Reshaping a Minibinder Against an Oomycete PX Domain

The target was a PX domain-containing protein from Oomycota, and the sequence used may represent just one of its domains. The site combined a largely nonpolar loop and helical surface with nearby arginines and an exposed strand. All structures and binding effects described here were computed, and none was measured.

Target sequence: MHPTKSSFPLNCIQTSVIDARKDARHTEYGIRVYFNLSGKEKVVYRRFSAFLQLQHLAQRHFQDRAYCCGGDRNCLLTKFLEPLFENTEFPKLHGAVFGKNSRAVVRVRLHFLNSFLIQLEEALCKIPPAIITRCENEGCKMTKLIKSFYGHVDL

Starting binder, 92 residues: SEKRRLVDEIVRIRRRLFPGLKDDVEQMARVLRIFQKQSSERALRQILQIAEEAARDAARNPGVPEEERAKRLFDRILLKIADDAGVTATVH

Structure prediction before any mutation:
């Protein structure tokens, strides 16, 4: 069976962290999301904790193994994505001596977060299109998690 | 490798300098190990020099609180890491 192309699949997206915005209590990081097929782009702002939550939820998803896309108990994305989420480390830089909004912490986090997004993009690009399509058609939680993180919300 | 030796020495100095700030020192050690592959050997030597200067300053100025000395040192190290990584994104 030949793979079916799908509109705006996860393996046709380019991302980077392009800026950071501060308010009195929080820093948000701007993620540029470029959709290769449409040529459209947008910027989604996420706090550092949202990246940590993405990692945590992905790790839980792959470890759970109870229910997933494709009608089987194993997620089809596991072999492509689990190694990334298991090997990624985000230094939290919490504590008495780290300023959450300090210029130094923000600049180091910009690097870590952008490096992660590049690695995620590379991992997503290795997934066969047929697997991407099956995951989208079967309601894969991992697919929904990533799309939601990029601000791709179905109404 | 030489980069690992440099990181180990930087961490050893900082553990000695800040015995009351164990968790913060270990967080910074984790940052240094993550950047070890990306950081140049020159950048790590500059960070080592920064840590050694902080050790000498602590001996000369014992009245500065441990937490304040750690904040100053950690900020210098983090900025050096960011500069070595070539961070270009805008902070607003």
């Amino acid at each position: 069976m030949h793979p079916t192309k799908s509109s705006f699949p996860l393996n046709c997206i380019q991302t980077s962290v392009i800026d950071a915005r501060k308010d009195a209590r929080h820093t948000e990081y701007g993620i540029r999301v470029y959709f290769n097929l449409s040529g459209k782009e947008k910027v989604v702002y996420r706090r550092f904790s949202a990246f940590l939550q993405l990692q945590h939820l992905a790790q839980r998803h792959f470890q759970d193994r109870a229910y997933c896309c494709g009608g089987d108990r194993n997620c089809l994305l596991t072999k492509f994505l689990e190694p990334l989420f298991e090997n990624t480390e985000f230094p939290k830089l919490h504590g008495a001596v780290f300023g959450k909004n300090s210029r130094a912490v923000v600049r180091v986090r910009l690097h870590f977060l952008n490096s992660f997004l590049i690695q995620l993009e590379e991992a997503l690009c290795k997934i066969p299109p047929a697997i991407i399509t099956r995951c989208e058609n079967e309601g894969c939680k991992m697919t929904k998690l990533i799309k939601s993180f990029y601000g791709h919300v179905d109404l | 490798s030489e980069k690992r030796r440099l990181v180990d020495e930087i961490v050893r100095i900082r553990r000695r300098l800040f015995p009351g700030l164990k968790d913060d020192v270990e967080q910074m050690a984790r940052v240094l190990r993550i950047f070890q592959k990306q950081s140049s050997e020159r950048a790590l030597r500059q960070i080592l020099q920064i840590a050694e200067e902080a050790a000498r300053d602590a001996a000369r100025n014992p009245g500065v609180p441990e937490e304040e000395r750690a904040k100053r040192l950690f900020d210098r190290i983090l900025l050096k890491i960011a500069d070595d990584a070539g961070v270009t994104a805008t902070v607003h």

The binder's second and fourth helices lay against the target region from E89 to F112, while its tail ran alongside target strand residues I18 to K22. Each trial altered the template, meaning the best design so far, which was initially the starting binder. Below, residues belong to the binder unless labelled as the target's.

Trial 1 made the change L78I, and predicted affinity fell sharply. In the fourth helix, L78 had nestled against target F98, A104, V105 and V108. Isoleucine kept only A104 and V108, and H92 in the tail also loosened its hold on the target strand. The two side chains are equal in size, but isoleucine branches nearer the backbone, which probably suited this patch less well.

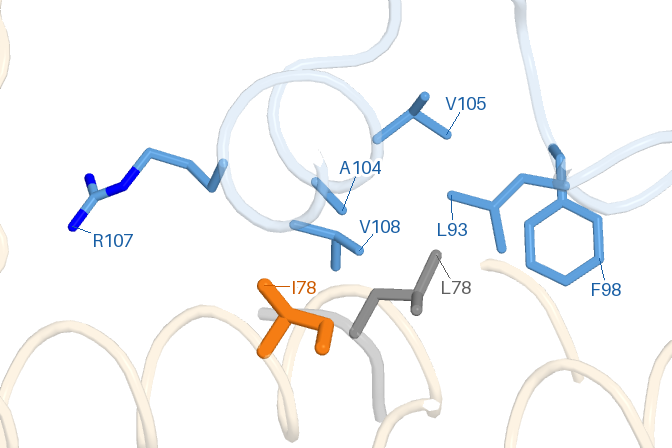
L78I beside target F98, A104, V105 and V108, with the old side chain gray, the new one orange and target residues blue. Here and below, any dashes link polar atoms that lie close in one sampled model; the text goes by what most predictions agree on, which may be fewer bonds.

Trial 2 tested L78D, which greatly underperformed in silico. The complex could not be modelled reliably, so no new contacts could be read. A carboxylate among leucine's nonpolar neighbors would probably have given up water without finding a polar partner.

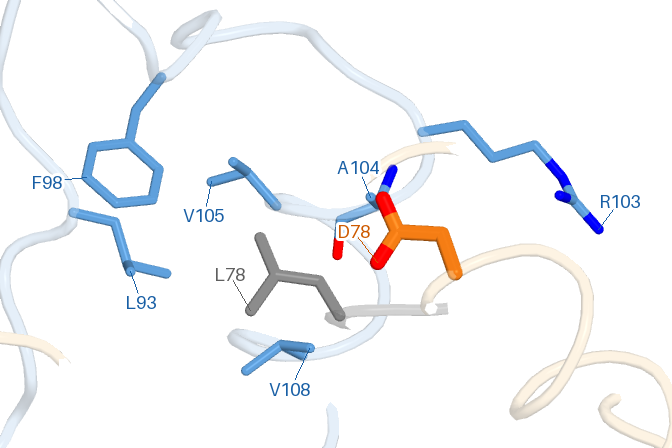
L78D, laid onto the template's pose, near target F98, A104, V105 and V108.

In trial 3, L21H+Q27M+H92N was predicted to be very harmful. Loop residue L21 had touched target V97, Q27 in the second helix had hydrogen-bonded to the backbone of target L93 and H94, and H92 had engaged target D19, A20 and R21. Methionine cannot replace glutamine's hydrogen bonds, but with no trustworthy binding arrangement, the loss could not be traced to one change.

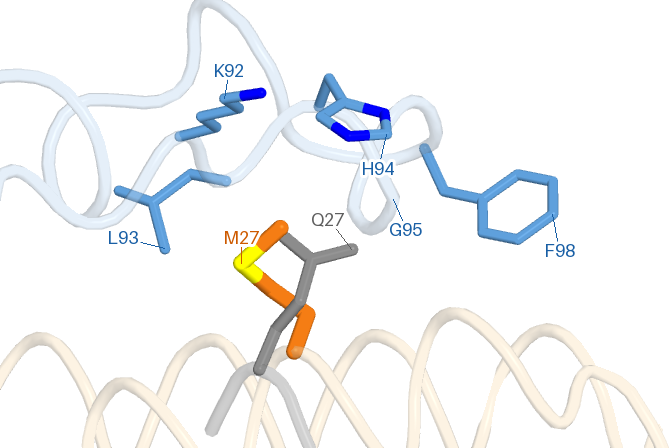
Q27M near target L93, H94 and F98.

Trial 4 introduced M28L and left predicted affinity about the same. M28, in the second helix, had rested on target F98, whereas leucine only grazed it. That contact apparently mattered little, and the template kept methionine.

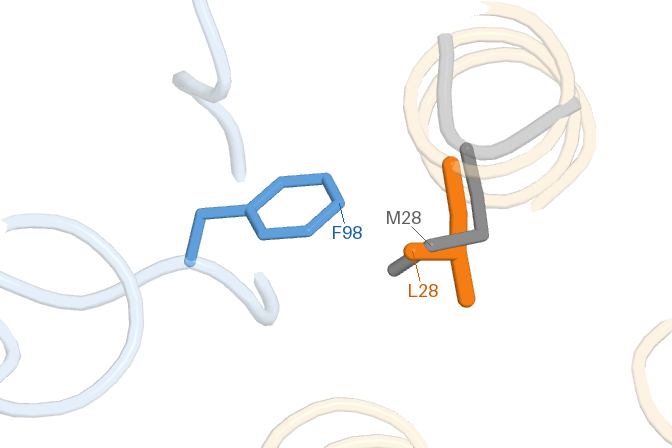
M28L beside target F98.

For trial 5, F35L+K71Q+A82M gave much lower predicted affinity. Locally, the packing looked richer: L35 in the second helix met target H111 and F112, Q71 stayed on target V97, and M82 in the fourth helix added target V108 to alanine's contact with target R107. However, A85 lost target H111 and V87 lost target L110. The long methionine may have pushed that end of the binder outward, though it was not tested alone.

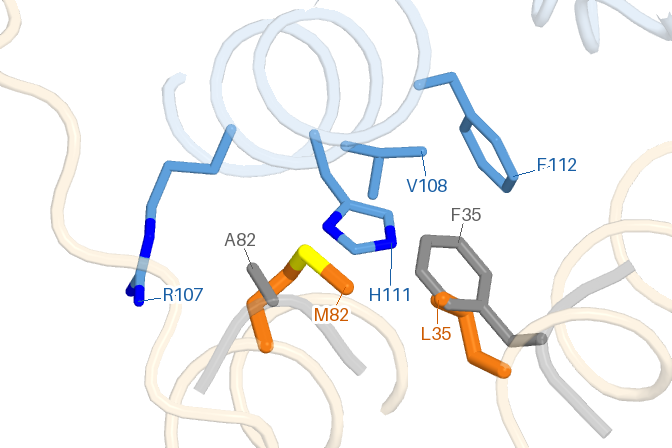
A82M and F35L near target R107, V108, H111 and F112.

Trial 6 combined D24T+F74M+A85V and was predicted to destabilize the complex severely. In the second helix, T24 retained target V97 but lost target F98. In the fourth, M74 and V85 kept their predecessors' partners, while V31, A70 and D75 each shed a contact. The scattered losses suggested a poorer overall fit without singling out a cause.

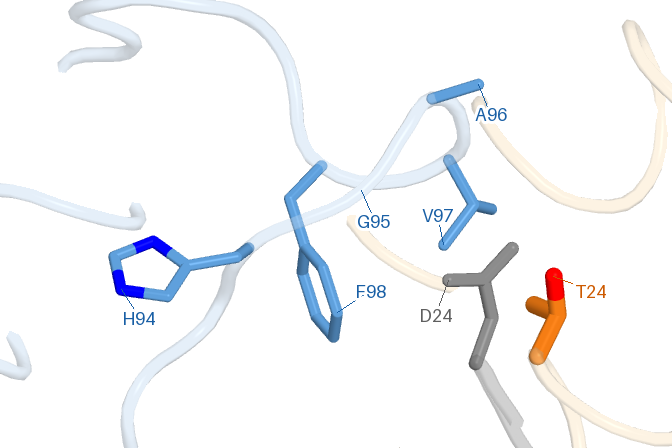
D24T near target V97 and F98.

With D24N+F35K+V87A in trial 7, predicted affinity dropped steeply. N24 gained a hydrogen bond to the backbone of target H94, and K35 gained one to target H111. In the tail, though, alanine no longer reached target L110 and H111 as valine had. The new polar contacts may have been poor compensation for that lost packing.

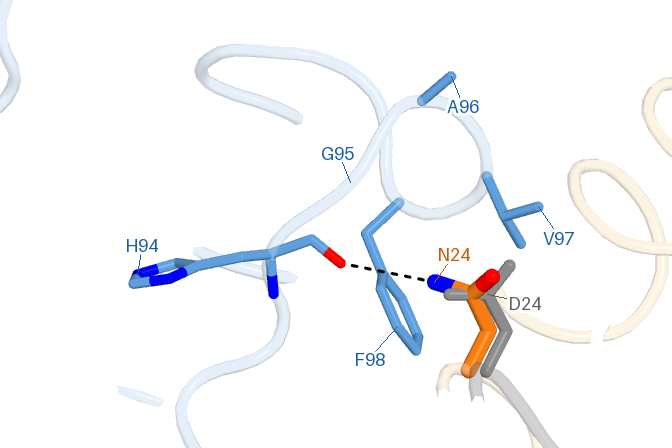
D24N near target H94, V97 and F98.

Trial 8 brought in M28F+V31F+T90P, which outperformed the template in silico. F28 remained on target F98. F31, in the second helix, kept valine's contacts with target P91, L93 and F112 and extended to target V108, while L78 gained target L93. In the tail, P90 lost threonine's backbone hydrogen bond to target I18, as expected of a residue lacking an amide hydrogen, but kept the bond to target A20 and leaned on target D19. Fuller nonpolar packing and a stiffer tail were both plausible contributors, and their shares could not be separated. All three changes entered the template.

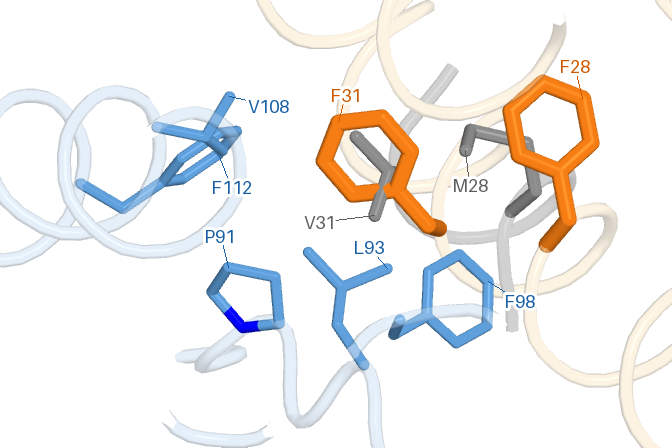
V31F and M28F against target P91, L93, F98, V108 and F112.

In trial 9, L21I+F74Y+A85I lowered predicted affinity. I21 slipped away from target V97, while Y74 stayed on target V97 and F98, and I85 on target H111. D24 lost a hydrogen bond to the backbone of target A96, and L78 lost target F98. Gains elsewhere, including a salt bridge from R30 to target E89, apparently did not offset these losses.

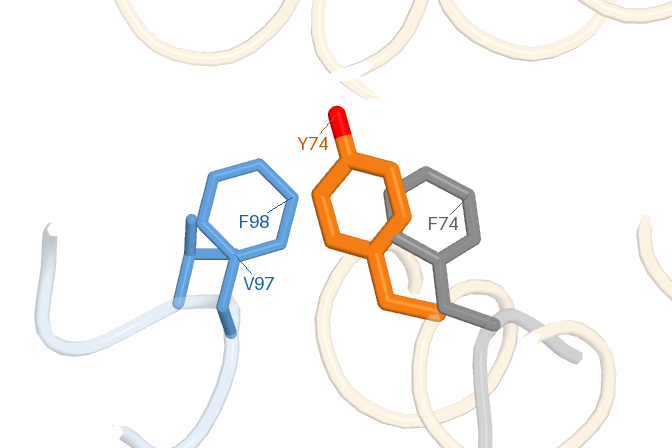
F74Y beside target V97 and F98.

Trial 10 tried V87W, and the variant underperformed by a wide margin in silico. Valine had packed against target R107, L110 and H111. Tryptophan preserved the backbone hydrogen bond to target R107 and added a bond to target H111, but its ring shifted from target R107 and L110 toward target V108 and F112. Nearby, A85 lost target H111 and A89 lost target I18. The large ring probably disturbed the seating of the tail.

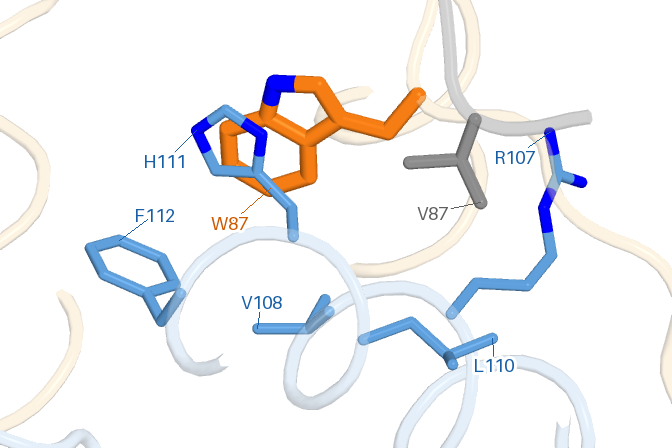
V87W among target R107, V108, L110, H111 and F112.

The change in trial 11, F35H, was predicted to be harmless but offered no clear gain. Histidine, like phenylalanine, merely brushed target F112, so the position probably contributed little with either ring. F35 stayed in the template.

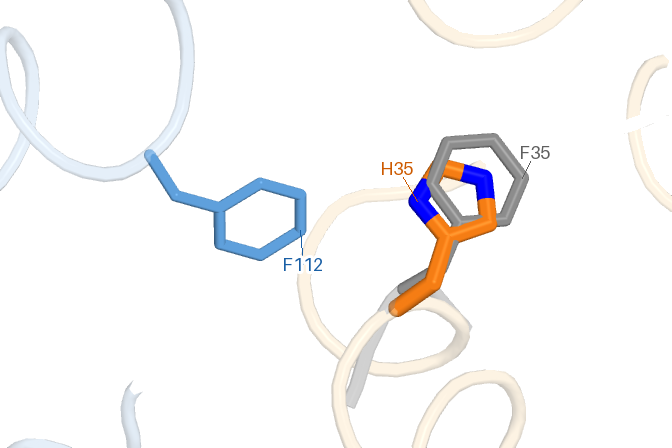
F35H beside target F112.

Trial 12 made the tail change A89S, and predicted affinity fell. Alanine had touched target I18 and L110. Serine kept L110 but traded packing on I18 for a hydrogen bond to its backbone, and Q27 stopped packing against target H94. A hydroxyl already bonds well to water, so the exchange may have cost more than it returned.

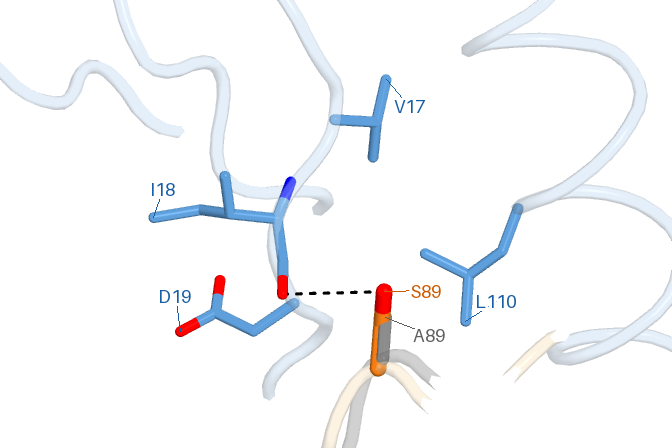
A89S near target I18 and L110.

In trial 13, L79E was predicted to stabilize the complex. Leucine at this fourth-helix position had touched only target A104. Glutamate preserved that contact and formed salt bridges with target R103 and R107, while D75 gained a hydrogen bond to target S102. The flanking arginines probably made an acid a better match than a purely nonpolar side chain. E79 joined the template.

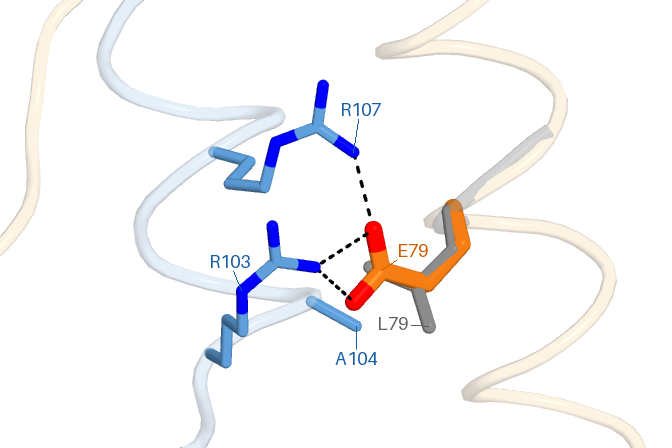
L79E near target R103, A104 and R107.

Trial 14 substituted A82Q, which was predicted to be highly harmful. Alanine had sat against target R107, and glutamine yielded no dependable model of the complex. Together with the earlier methionine variant, this suggested little room for a long side chain here.

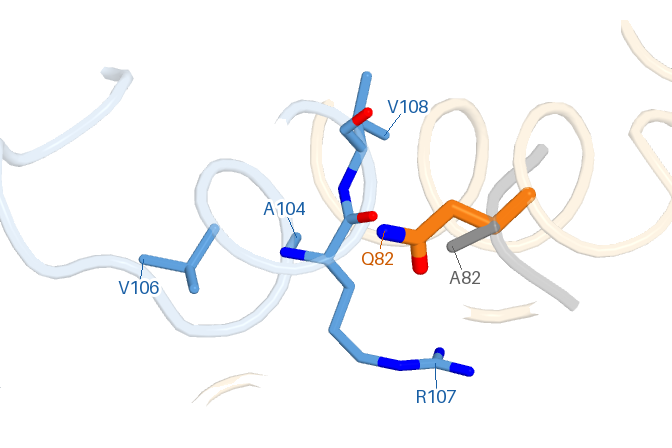
A82Q, laid onto the template's pose, near target A104, R107 and V108.

Predicted affinity was lower with D24M in trial 15. Aspartate had hydrogen-bonded to the backbone of target A96 and V97. Methionine still touched V97 but lost those bonds, and L21, A70 and F74 all lost contact with that valine. The short polar side chain had probably helped hold this part of the target against its nonpolar partners.

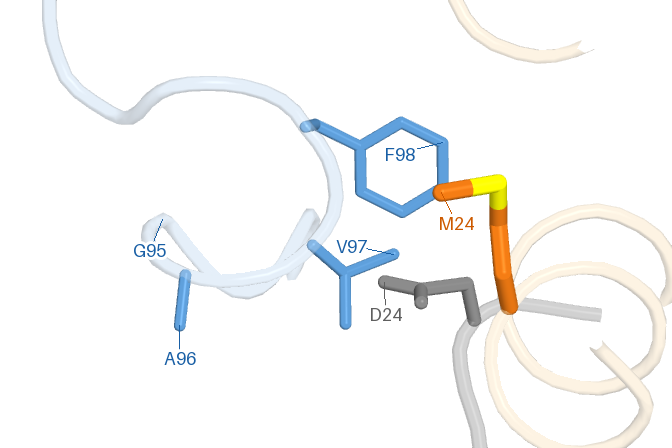
D24M near target A96, V97 and F98.

Trial 16 joined Q27L+L78I+D83N and sharply reduced predicted affinity. L27 gave up the hydrogen bond to the backbone of target H94 and touched target K92 instead. I78 lost target L93 and V105, and N83, in the fourth helix, replaced a salt bridge to target R107 with a hydrogen bond. L78I had already fared badly alone, so the cost of the other changes remained uncertain.

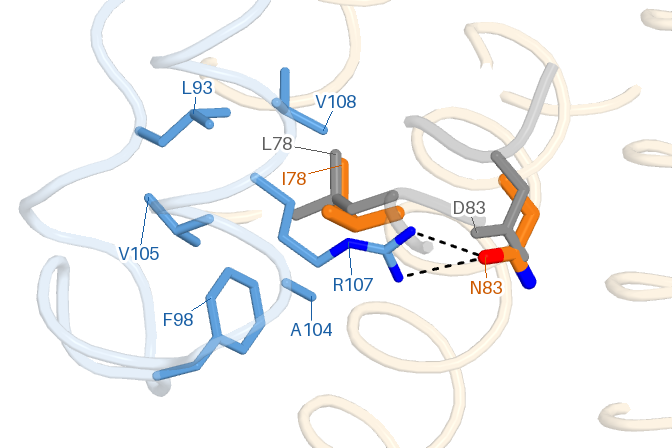
L78I and D83N near target L93, V105, R107 and V108.

In trial 17, D24E+F35I+A89L underperformed in silico. I35 settled on target F112, and L89 added target R107 to its contact with target L110. E24, however, lost aspartate's hydrogen bonds to the backbone of target A96 and V97. The same charge on a longer side chain may have been misplaced, although the changes were not separated.

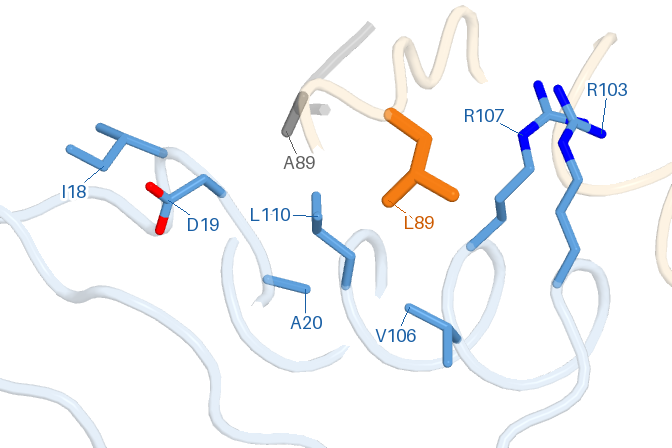
A89L near target R107 and L110.

The best design overall came from trial 13 and carried M28F+V31F+L79E+T90P. Its interface was modelled with confidence, and its predicted affinity was much higher than that of the starting binder.

Final binder: SEKRRLVDEIVRIRRRLFPGLKDDVEQFARFLRIFQKQSSERALRQILQIAEEAARDAARNPGVPEEERAKRLFDRILEKIADDAGVTAPVH

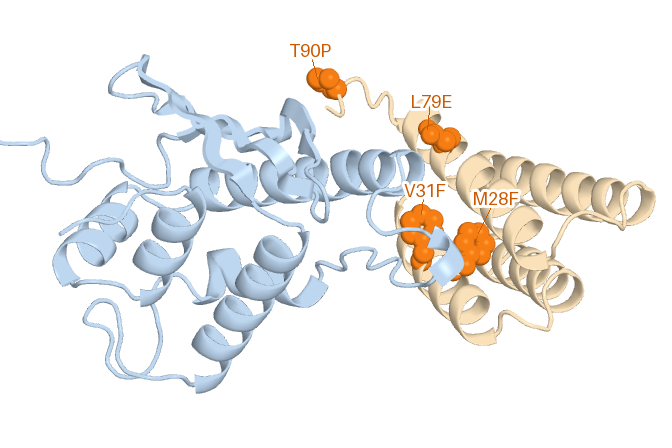
The final complex, with the target pale blue, the binder pale orange and side chains that differ from the start as orange spheres.

For this target, the predictions favored a nonpolar center bordered by well-placed polar groups. Leucine at 78 fitted target L93, A104, V105 and V108, while F28 and F74 covered target F98. F31 spanned target P91 to F112, though its benefit was seen only together with F28 and P90. At the border, the models favored glutamate at 79 facing target R103 and R107, and retained D83 beside that second arginine, with D24 and Q27 bonding to the target backbone. The tail worked best with compact V87 and A89 against target L110, followed by P90 and H92 pairing with the target strand.

The predictions argued against isoleucine or aspartate at 78, long side chains at 82, tryptophan at 87, serine at 89 and methionine at 24. Positions 28 and 35 tolerated some variation. Added contacts were no guarantee of higher predicted affinity, especially when neighboring residues lost theirs.